# Reshaping a minibinder against fungal VTS1

An arginine in a loop between helices marks this site on VTS1, a fungal RNA-binding protein. Around it lie more basic side chains and a small patch of leucine, glycine and alanine. A 72-residue minibinder was modelled against this surface. All structures and effects described here came from computer prediction, and none was confirmed by experiment.

Target sequence: MRSPNSSVKSPNSTRDGKKDEEDVDPKVLEDVPAWLRSLRLHKYTPNFEGMHWKDMVMMDEAALEAKGVAALGARRKMMKTFEIVRKKMGVDTPAGAAASA

Starting binder: SIRREFERMARRQRRIMRAGDVAAADRFMDDLTNFYFGVEEYGLASRRDMRRMMRLADEMIDEFERFMRRNQ

Structure prediction before any mutation:
């Protein structure tokens, strides 16, 4: 009787790391208040009321400041996060959209 | 130290909230935000210490939310 090498297959570690450090879960993105809370940016949830995540991640730093994100550290965190989300989800970059002119 | 700075910030928050000063509480949250994202960005704490500090930051953010709801 030989086991099927179940000890060699430990697939759960990558899934857990995905939530903590690497990626944004698409289901979380659909709930913007929860998404901002996970980033410790939920002070700004009212500033983005009614916005879908696809619109949010297209904002540049000047747009974030105009939206009311006054803290520089918050804007830097948002810009880094939005870049990761755009790449992960395959959303067009602002440079690509602007270049159409 | 980073831990001492968090302790100082927690005392500041309690003082501001006891005074009921909404504008000061909002500015304090900007300072807190800049501080912990700065620590994260420059790698000034180990991952373990960062997790511990972020739990403290979560508590401070929760207190801010409760304070703001009471003072809307």
């Amino acid at each position: 009787m030989r086991s099927p090498n179940s000890s060699v297959k430990s697939p759960n570690s990558t899934r857990d790391g995905k939530k903590d450090e690497e990626d944004v879960d698409p289901k979380v993105l659909e709930d913007v208040p929860a998404w901002l809370r996970s980033l410790r940016l939920h002070k700004y949830t009212p500033n983005f009321e009614g916005m879908h995540w696809k619109d949010m991640v297209m904002m540049d730093e000047a747009a974030l400041e105009a939206k009311g994100v006054a803290a520089l550290g918050a804007r830097r965190k948002m810009m880094k996060t939005f870049e990761i989300v755009r790449k992960k989800m395959g959303v067009d970059t602002p440079a690509g959209a602007a270049a159409s002119a | 130290s980073i831990r001492r700075e968090f302790e100082r910030m927690a005392r500041r928050q309690r003082r501001i909230m006891r005074a009921g000063d909404v504008a000061a509480a909002d500015r304090f949250m900007d300072d807190l935000t800049n501080f912990y994202f700065g620590v994260e960005e420059y790698g000034l704490a180990s991952r373990r210490d960062m997790r511990r500090m972020m739990r403290l930051a979560d508590e401070m953010i929760d207190e801010f939310e409760r304070f703001m709801r009471r003072n809307q």

The binder presented its second and third helices to the target. Each mutant was built from the best design so far, called the reference, and compared with it.

## The faces of helices 2 and 3

The first mutant, with aspartate 26 to leucine, aspartate 30 to serine and asparagine 34 to leucine, was predicted to bind far less tightly than the starting design. Both aspartates had formed salt bridges with target Lys43, and the asparagine had hydrogen-bonded to the backbone of target Gly73. No reliable pose emerged, plausibly because three polar anchors went at once.

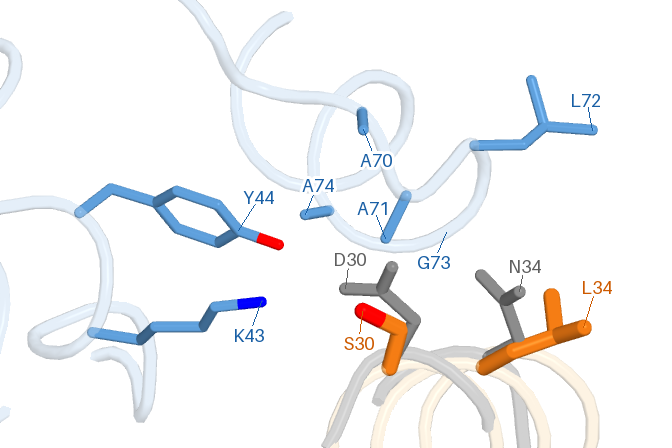
Asparagine 34 to leucine and aspartate 30 to serine, overlaid on the earlier pose near target Lys43 and Gly73, with old side chains gray, new ones orange and target residues blue. These views use one predicted model apiece and draw its polar contacts as dashes; the discussion ignores those that don't recur across predictions.

With phenylalanine 37 to asparagine, aspartate 58 to methionine and glutamate 65 to leucine, predicted binding fell steeply. The binder's ring had rested on target Leu41, Gly73, Ala74 and Lys77, while the two acids had paired with target Arg40 and Arg37, respectively. The mutant could not be placed with confidence, and the blame could not be divided.

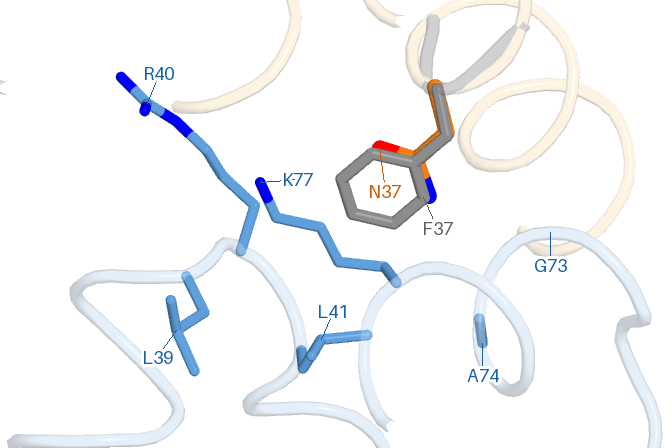
Phenylalanine 37 to asparagine, overlaid on the earlier pose beside target Leu41, Gly73 and Lys77.

Swapping aspartate 31 to alanine and methionine 54 to lysine greatly helped predicted binding. Binder position 31 had no lasting contact before or after, and the lysine lay against target Arg40 as the methionine had, despite their like charges. Elsewhere, binder Thr33, Tyr42 and Ile61 gained contacts with target Ala71, Arg76 and Lys43, respectively, while binder Tyr36 lost a hydrogen bond. The swapped residues' own contacts did not explain the gain. This mutant became the reference.

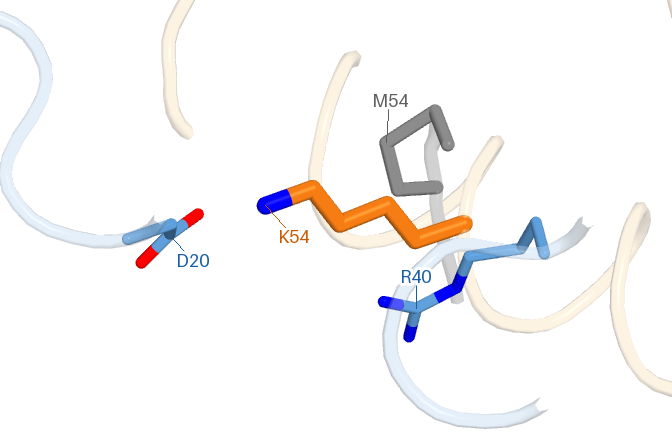
Methionine 54 to lysine, with target Asp20 and Arg40.

The outcome of aspartate 30 to glutamate, tyrosine 36 to isoleucine and glutamate 65 to arginine was a large predicted loss of binding. The longer acid at binder position 30 only grazed target Lys43, and the isoleucine lost the tyrosine's contact with target Arg40. The new arginine put a positive charge beside target Arg37, where there had been a salt bridge. Any of these could have contributed.

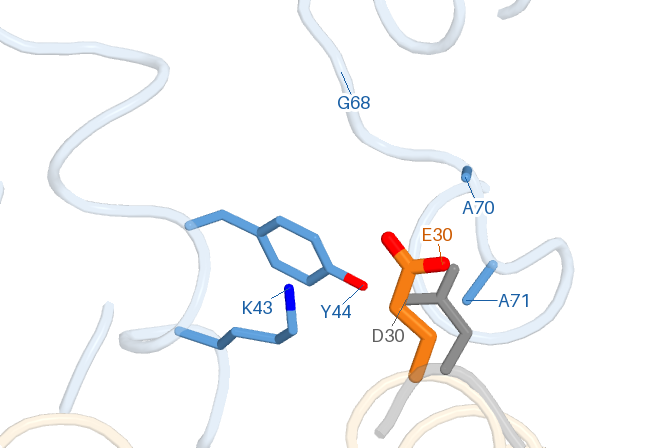
Aspartate 30 to glutamate, near target Lys43, Tyr44 and Ala71.

Aspartate 30 to serine with lysine 54 to methionine made for a much worse binder in the prediction. The serine hydrogen-bonded to target Lys43 but could not form the aspartate's salt bridge, and binder Ile61 and Phe64 lost touch with that lysine too. The methionine still lay on target Arg40. A loosened hold on target Lys43 was a plausible cause, although neither swap was tested alone.

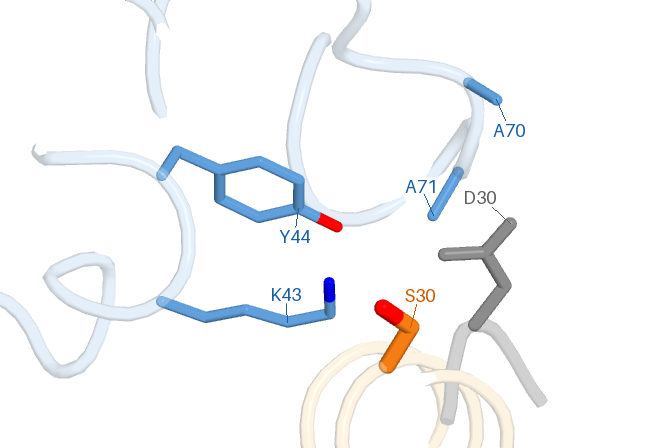
Aspartate 30 to serine, near target Lys43 and Ala71.

## The basic side chains and the patch between them

The mutant carrying asparagine 34 to methionine and isoleucine 61 to lysine was expected to bind far more weakly than the reference, and had no dependable pose. The asparagine had hydrogen-bonded to the backbone of target Leu72 and Gly73, which a methionine side chain is poorly equipped to do. The isoleucine had nestled among target Arg40, His42 and Lys43, probably an unwelcoming place for another positive charge.

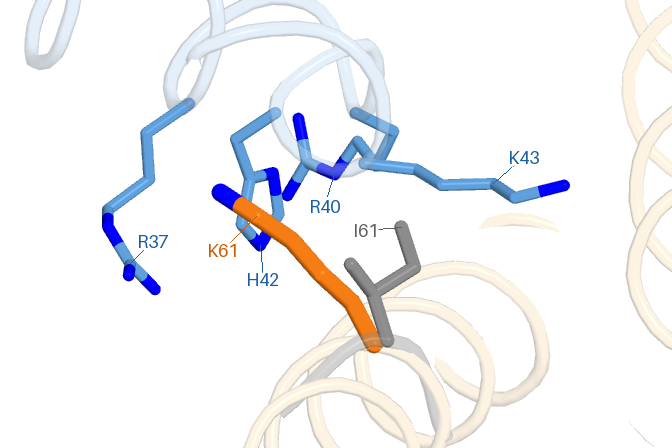
Isoleucine 61 to lysine, overlaid on the earlier pose among target Arg40, His42 and Lys43.

Phenylalanine 37 to methionine, aspartate 62 to glutamine and glutamate 65 to aspartate sent predicted binding sharply down. The swaps removed the ring from the target's Leu41 patch, neutralized one partner of target Arg37 and shortened the other. With no trustworthy pose, their separate effects stayed unknown.

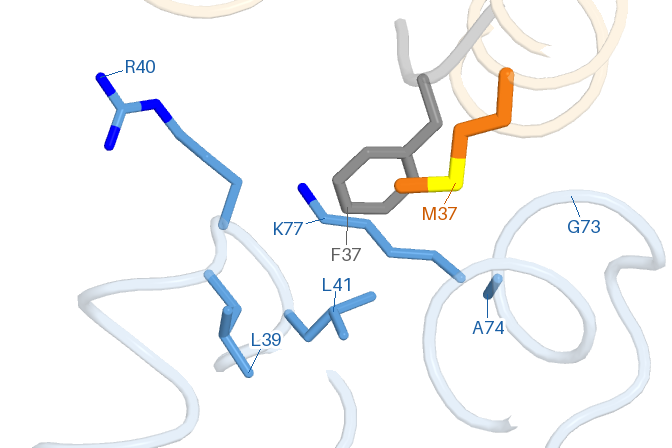
Phenylalanine 37 to methionine, near target Leu41, Gly73 and Ala74.

On its own, aspartate 26 to lysine severely hindered modelled binding. The aspartate had paired with target Lys43, whereas the lysine found no stable partner. The reversal likely both removed an attraction and brought positive charge toward an already basic surface.

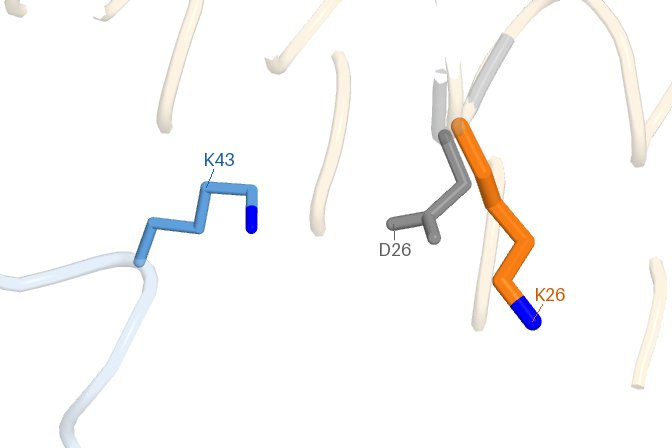
Aspartate 26 to lysine, with target Lys43.

The predicted result of glutamate 41 to arginine, tyrosine 42 to arginine and glutamate 65 to lysine was a heavy loss of binding. Binder Glu41 had bridged target Arg76 and Lys80, binder Tyr42 had hydrogen-bonded to the same arginine, and binder Glu65 had paired with target Arg37. Three new positive charges facing these partners suggested repulsion, though no convincing pose was available to show it.

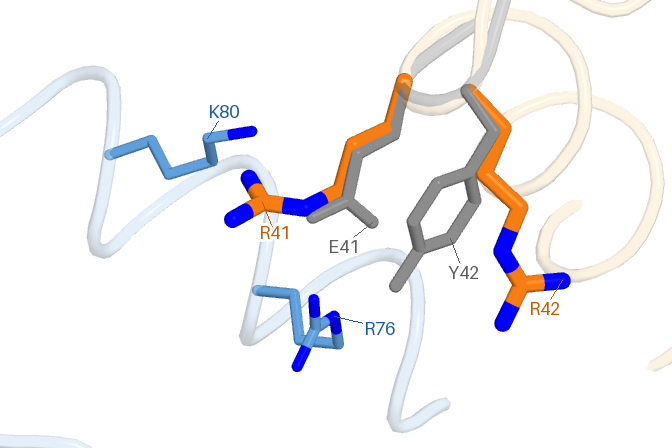
Glutamate 41 to arginine and tyrosine 42 to arginine, overlaid on the earlier pose near target Arg76 and Lys80.

## Around target Arg40

Aspartate 58 to tyrosine made for a better predicted binder. The aspartate had formed a salt bridge with target Arg40. The tyrosine kept a hydrogen bond to that residue, lay against it and target Arg37 and His42, and hydrogen-bonded to the backbone of target Arg37 and Ser38. Meanwhile, binder Glu40 picked up a salt bridge to target Arg40. A broad ring with a hydroxyl tip apparently used this surface more fully than a short acid could. The mutant became the reference.

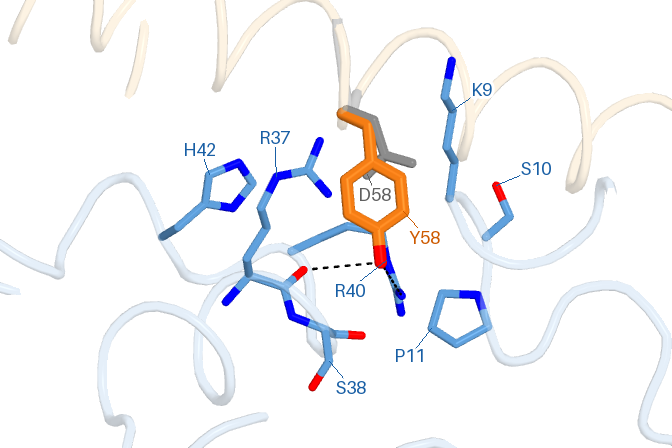
Aspartate 58 to tyrosine, with the old binder overlaid on the new pose near target Arg37, Ser38, Arg40 and His42.

The phenylalanine 37 to isoleucine mutant was computed to bind far less tightly than the reference and had no well-defined pose. The ring had spanned target Arg40, Leu41, Gly73, Ala74 and Lys77. Isoleucine is also hydrophobic, so the loss suggested that shape mattered: a short, branched side chain may be unable to cover the same area.

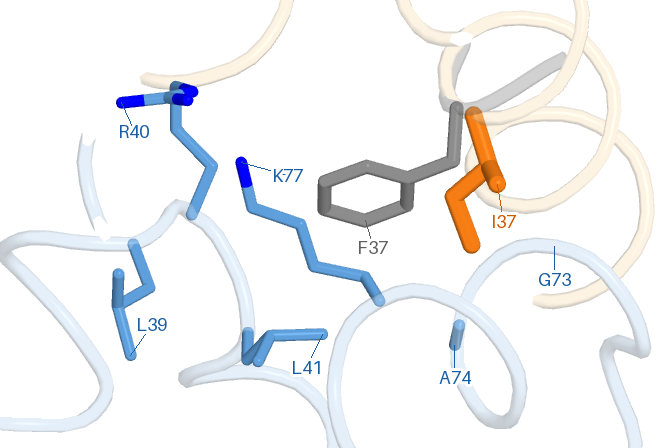
Phenylalanine 37 to isoleucine, overlaid on the earlier pose near target Arg40, Leu41 and Gly73.

With lysine 54 to methionine, glutamate 65 to valine and methionine 68 to arginine, predicted binding rose. The methionine kept the contact with target Arg40 without the like charge. The glutamate had by now been only brushing target His42, and the valine was similarly peripheral, while binder position 68 made no regular contact in either form. Binder Asp30 regained target Ala71 but lost a hydrogen bond to target Tyr44, and binder Asp26 lost its salt bridge.

Relief of repulsion may have helped, but the same methionine had appeared in earlier, poorer designs, so no single swap could be credited. All three were carried into the new reference.

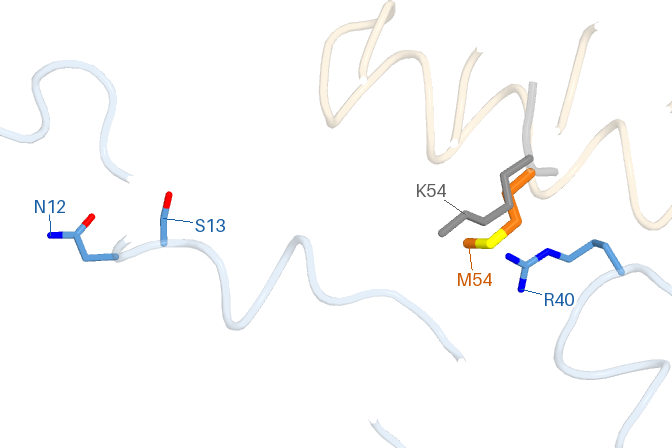
Lysine 54 to methionine, near target Asn12, Ser13 and Arg40.

## The Leu41 patch and Lys43 on the target

Phenylalanine 37 to histidine was roughly neutral for predicted binding. The smaller ring kept contact with target Arg40, Leu41, Gly73 and Lys77, lost Ala74, and added a hydrogen bond to the Arg40 backbone. A flat aromatic side chain thus seemed to suffice even when polar. The reference kept its phenylalanine.

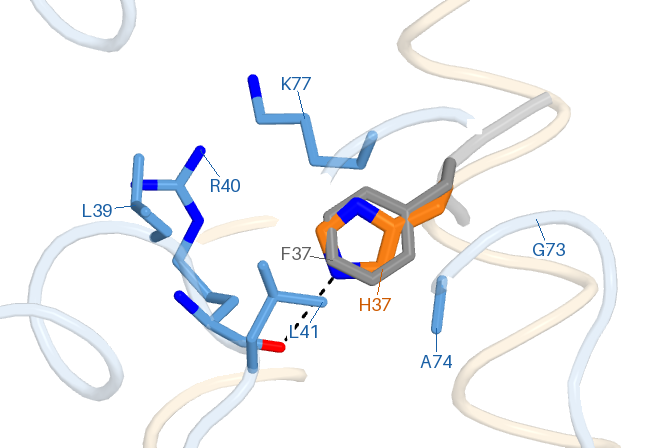
Phenylalanine 37 to histidine, among target Arg40, Leu41, Gly73 and Lys77.

The outcome of phenylalanine 37 to lysine, glutamate 41 to glycine and valine 65 to asparagine was a major loss of computed binding, with no credible pose. The ring's contacts and the salt bridges to target Arg76 and Lys80 were given up together, and glycine can also destabilize a helix. The valine had contributed little contact.

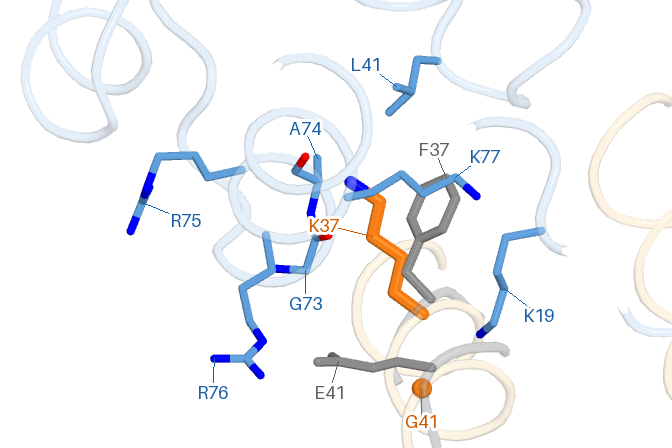
Phenylalanine 37 to lysine and glutamate 41 to glycine, overlaid on the earlier pose near target Leu41, Arg76 and Lys77.

Aspartate 30 to histidine made for a far poorer binder in the model, again with an uncertain pose. The aspartate had paired with target Lys43 while touching Ala71. This single swap suggested that the spot called for a compact negative charge, which a bulkier, mostly neutral ring could not supply.

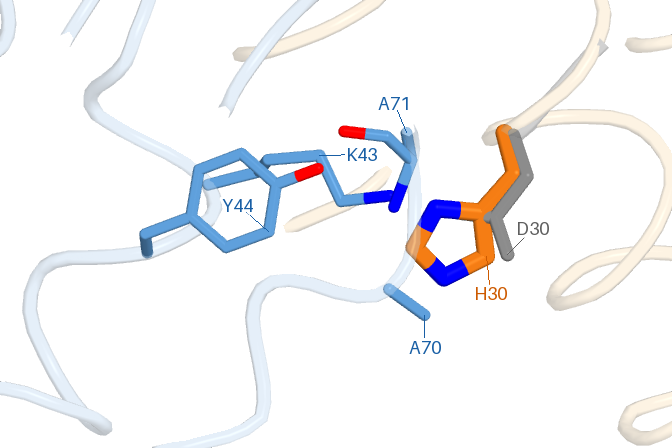
Aspartate 30 to histidine, overlaid on the earlier pose near target Lys43 and Ala71.

The mutant with arginine 47 to serine and isoleucine 61 to leucine was predicted to bind less tightly than the reference. Binder position 47 had no consistent target contact either way, and the leucine touched target Arg40, His42 and Lys43 just as the isoleucine had. The contacts left this decline unexplained.

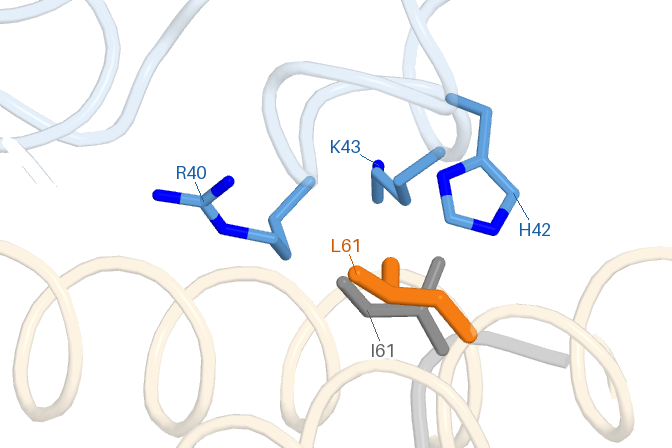
Isoleucine 61 to leucine, beside target Arg40, His42 and Lys43.

Phenylalanine 37 to leucine brought predicted binding down. The leucine still reached target Gly73 and Lys77 but no longer met Arg40, Leu41 or Ala74. Binder Tyr36 came to rest on target Arg40 and binder Asp26 recovered its salt bridge, apparently without making up for the ring's wider coverage.

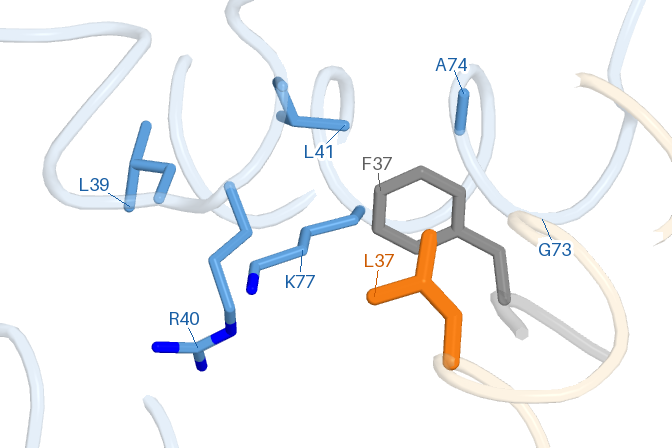
Phenylalanine 37 to leucine, near target Leu41, Gly73 and Lys77.

Together, phenylalanine 37 to glutamine and glutamate 41 to tyrosine strongly hindered predicted binding. Like leucine, the glutamine reached only target Gly73 and Lys77. The tyrosine leaned on target Arg76, but the salt bridges to that residue and Lys80 were gone. Both changes may have added to the loss.

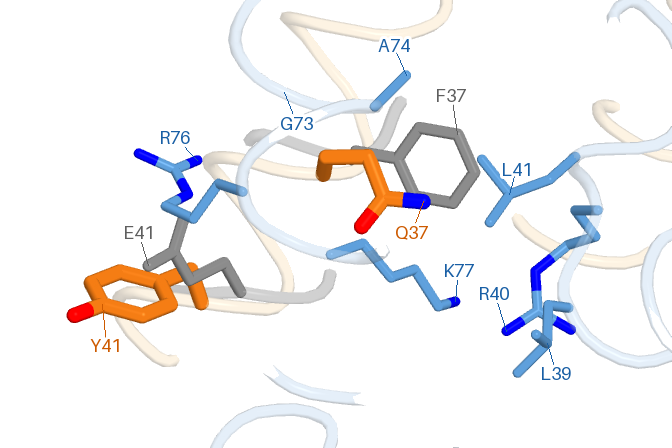
Phenylalanine 37 to glutamine and glutamate 41 to tyrosine, near target Gly73, Arg76 and Lys77.

Aspartate 30 to glutamate with isoleucine 61 to phenylalanine resulted in a predicted loss of binding. The glutamate lay against target Ala70 and Ala71 and, as in the earlier glutamate mutant, made no salt bridge to Lys43. The phenylalanine kept the isoleucine's three target neighbors. The missing bridge was a plausible cause, though the swaps were not separated.

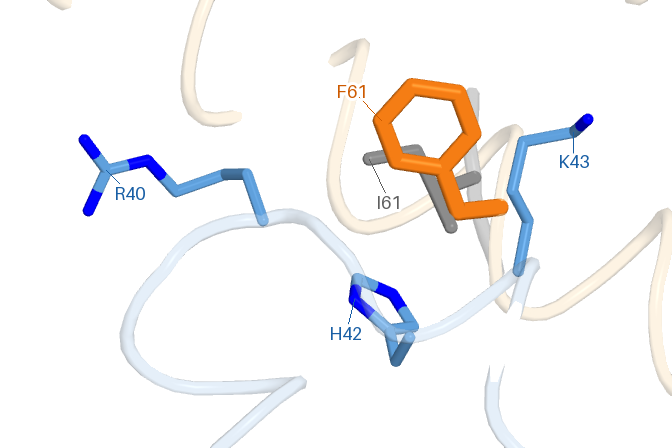
Isoleucine 61 to phenylalanine, beside target Arg40, His42 and Lys43.

## The whole interface

The best design overall was the mutant that introduced binder Val65 and Arg68. It also carried Ala31 and Tyr58, with position 54 back at its original methionine. Its interface was modelled with confidence, and it was predicted to bind far better than the starting design.

Final binder: SIRREFERMARRQRRIMRAGDVAAADRFMDALTNFYFGVEEYGLASRRDMRRMMRLAYEMIDEFVRFRRRNQ

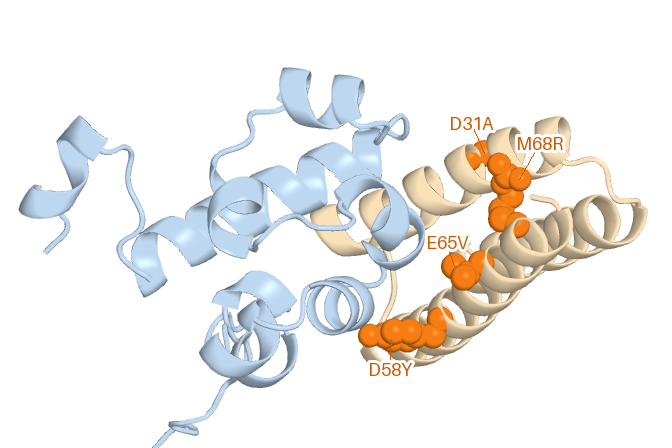
The final complex, with the target pale blue, the binder pale orange and side chains that differ from the start shown as orange spheres.

The predictions favored a flat ring at binder position 37, phenylalanine or histidine, over the target's Leu41 patch. They favored tyrosine at binder position 58, combining packing with backbone hydrogen bonds beside target Arg40, and aspartate at position 30, facing target Lys43.

On less direct evidence, they supported keeping binder Asn34 against the target backbone, Ile61 beside target His42, Glu41 opposite target Arg76 and Lys80, and Asp62 opposite target Arg37. Binder Glu40, Tyr42, Met54 and Phe64 also lined the final interface, while position 65 could do without its acid.

The changes to avoid, according to the predictions, were non-aromatic side chains at binder position 37, longer or uncharged replacements for Asp30, and positive charges in place of acids that faced the target's lysines and arginines, most clearly at binder position 26.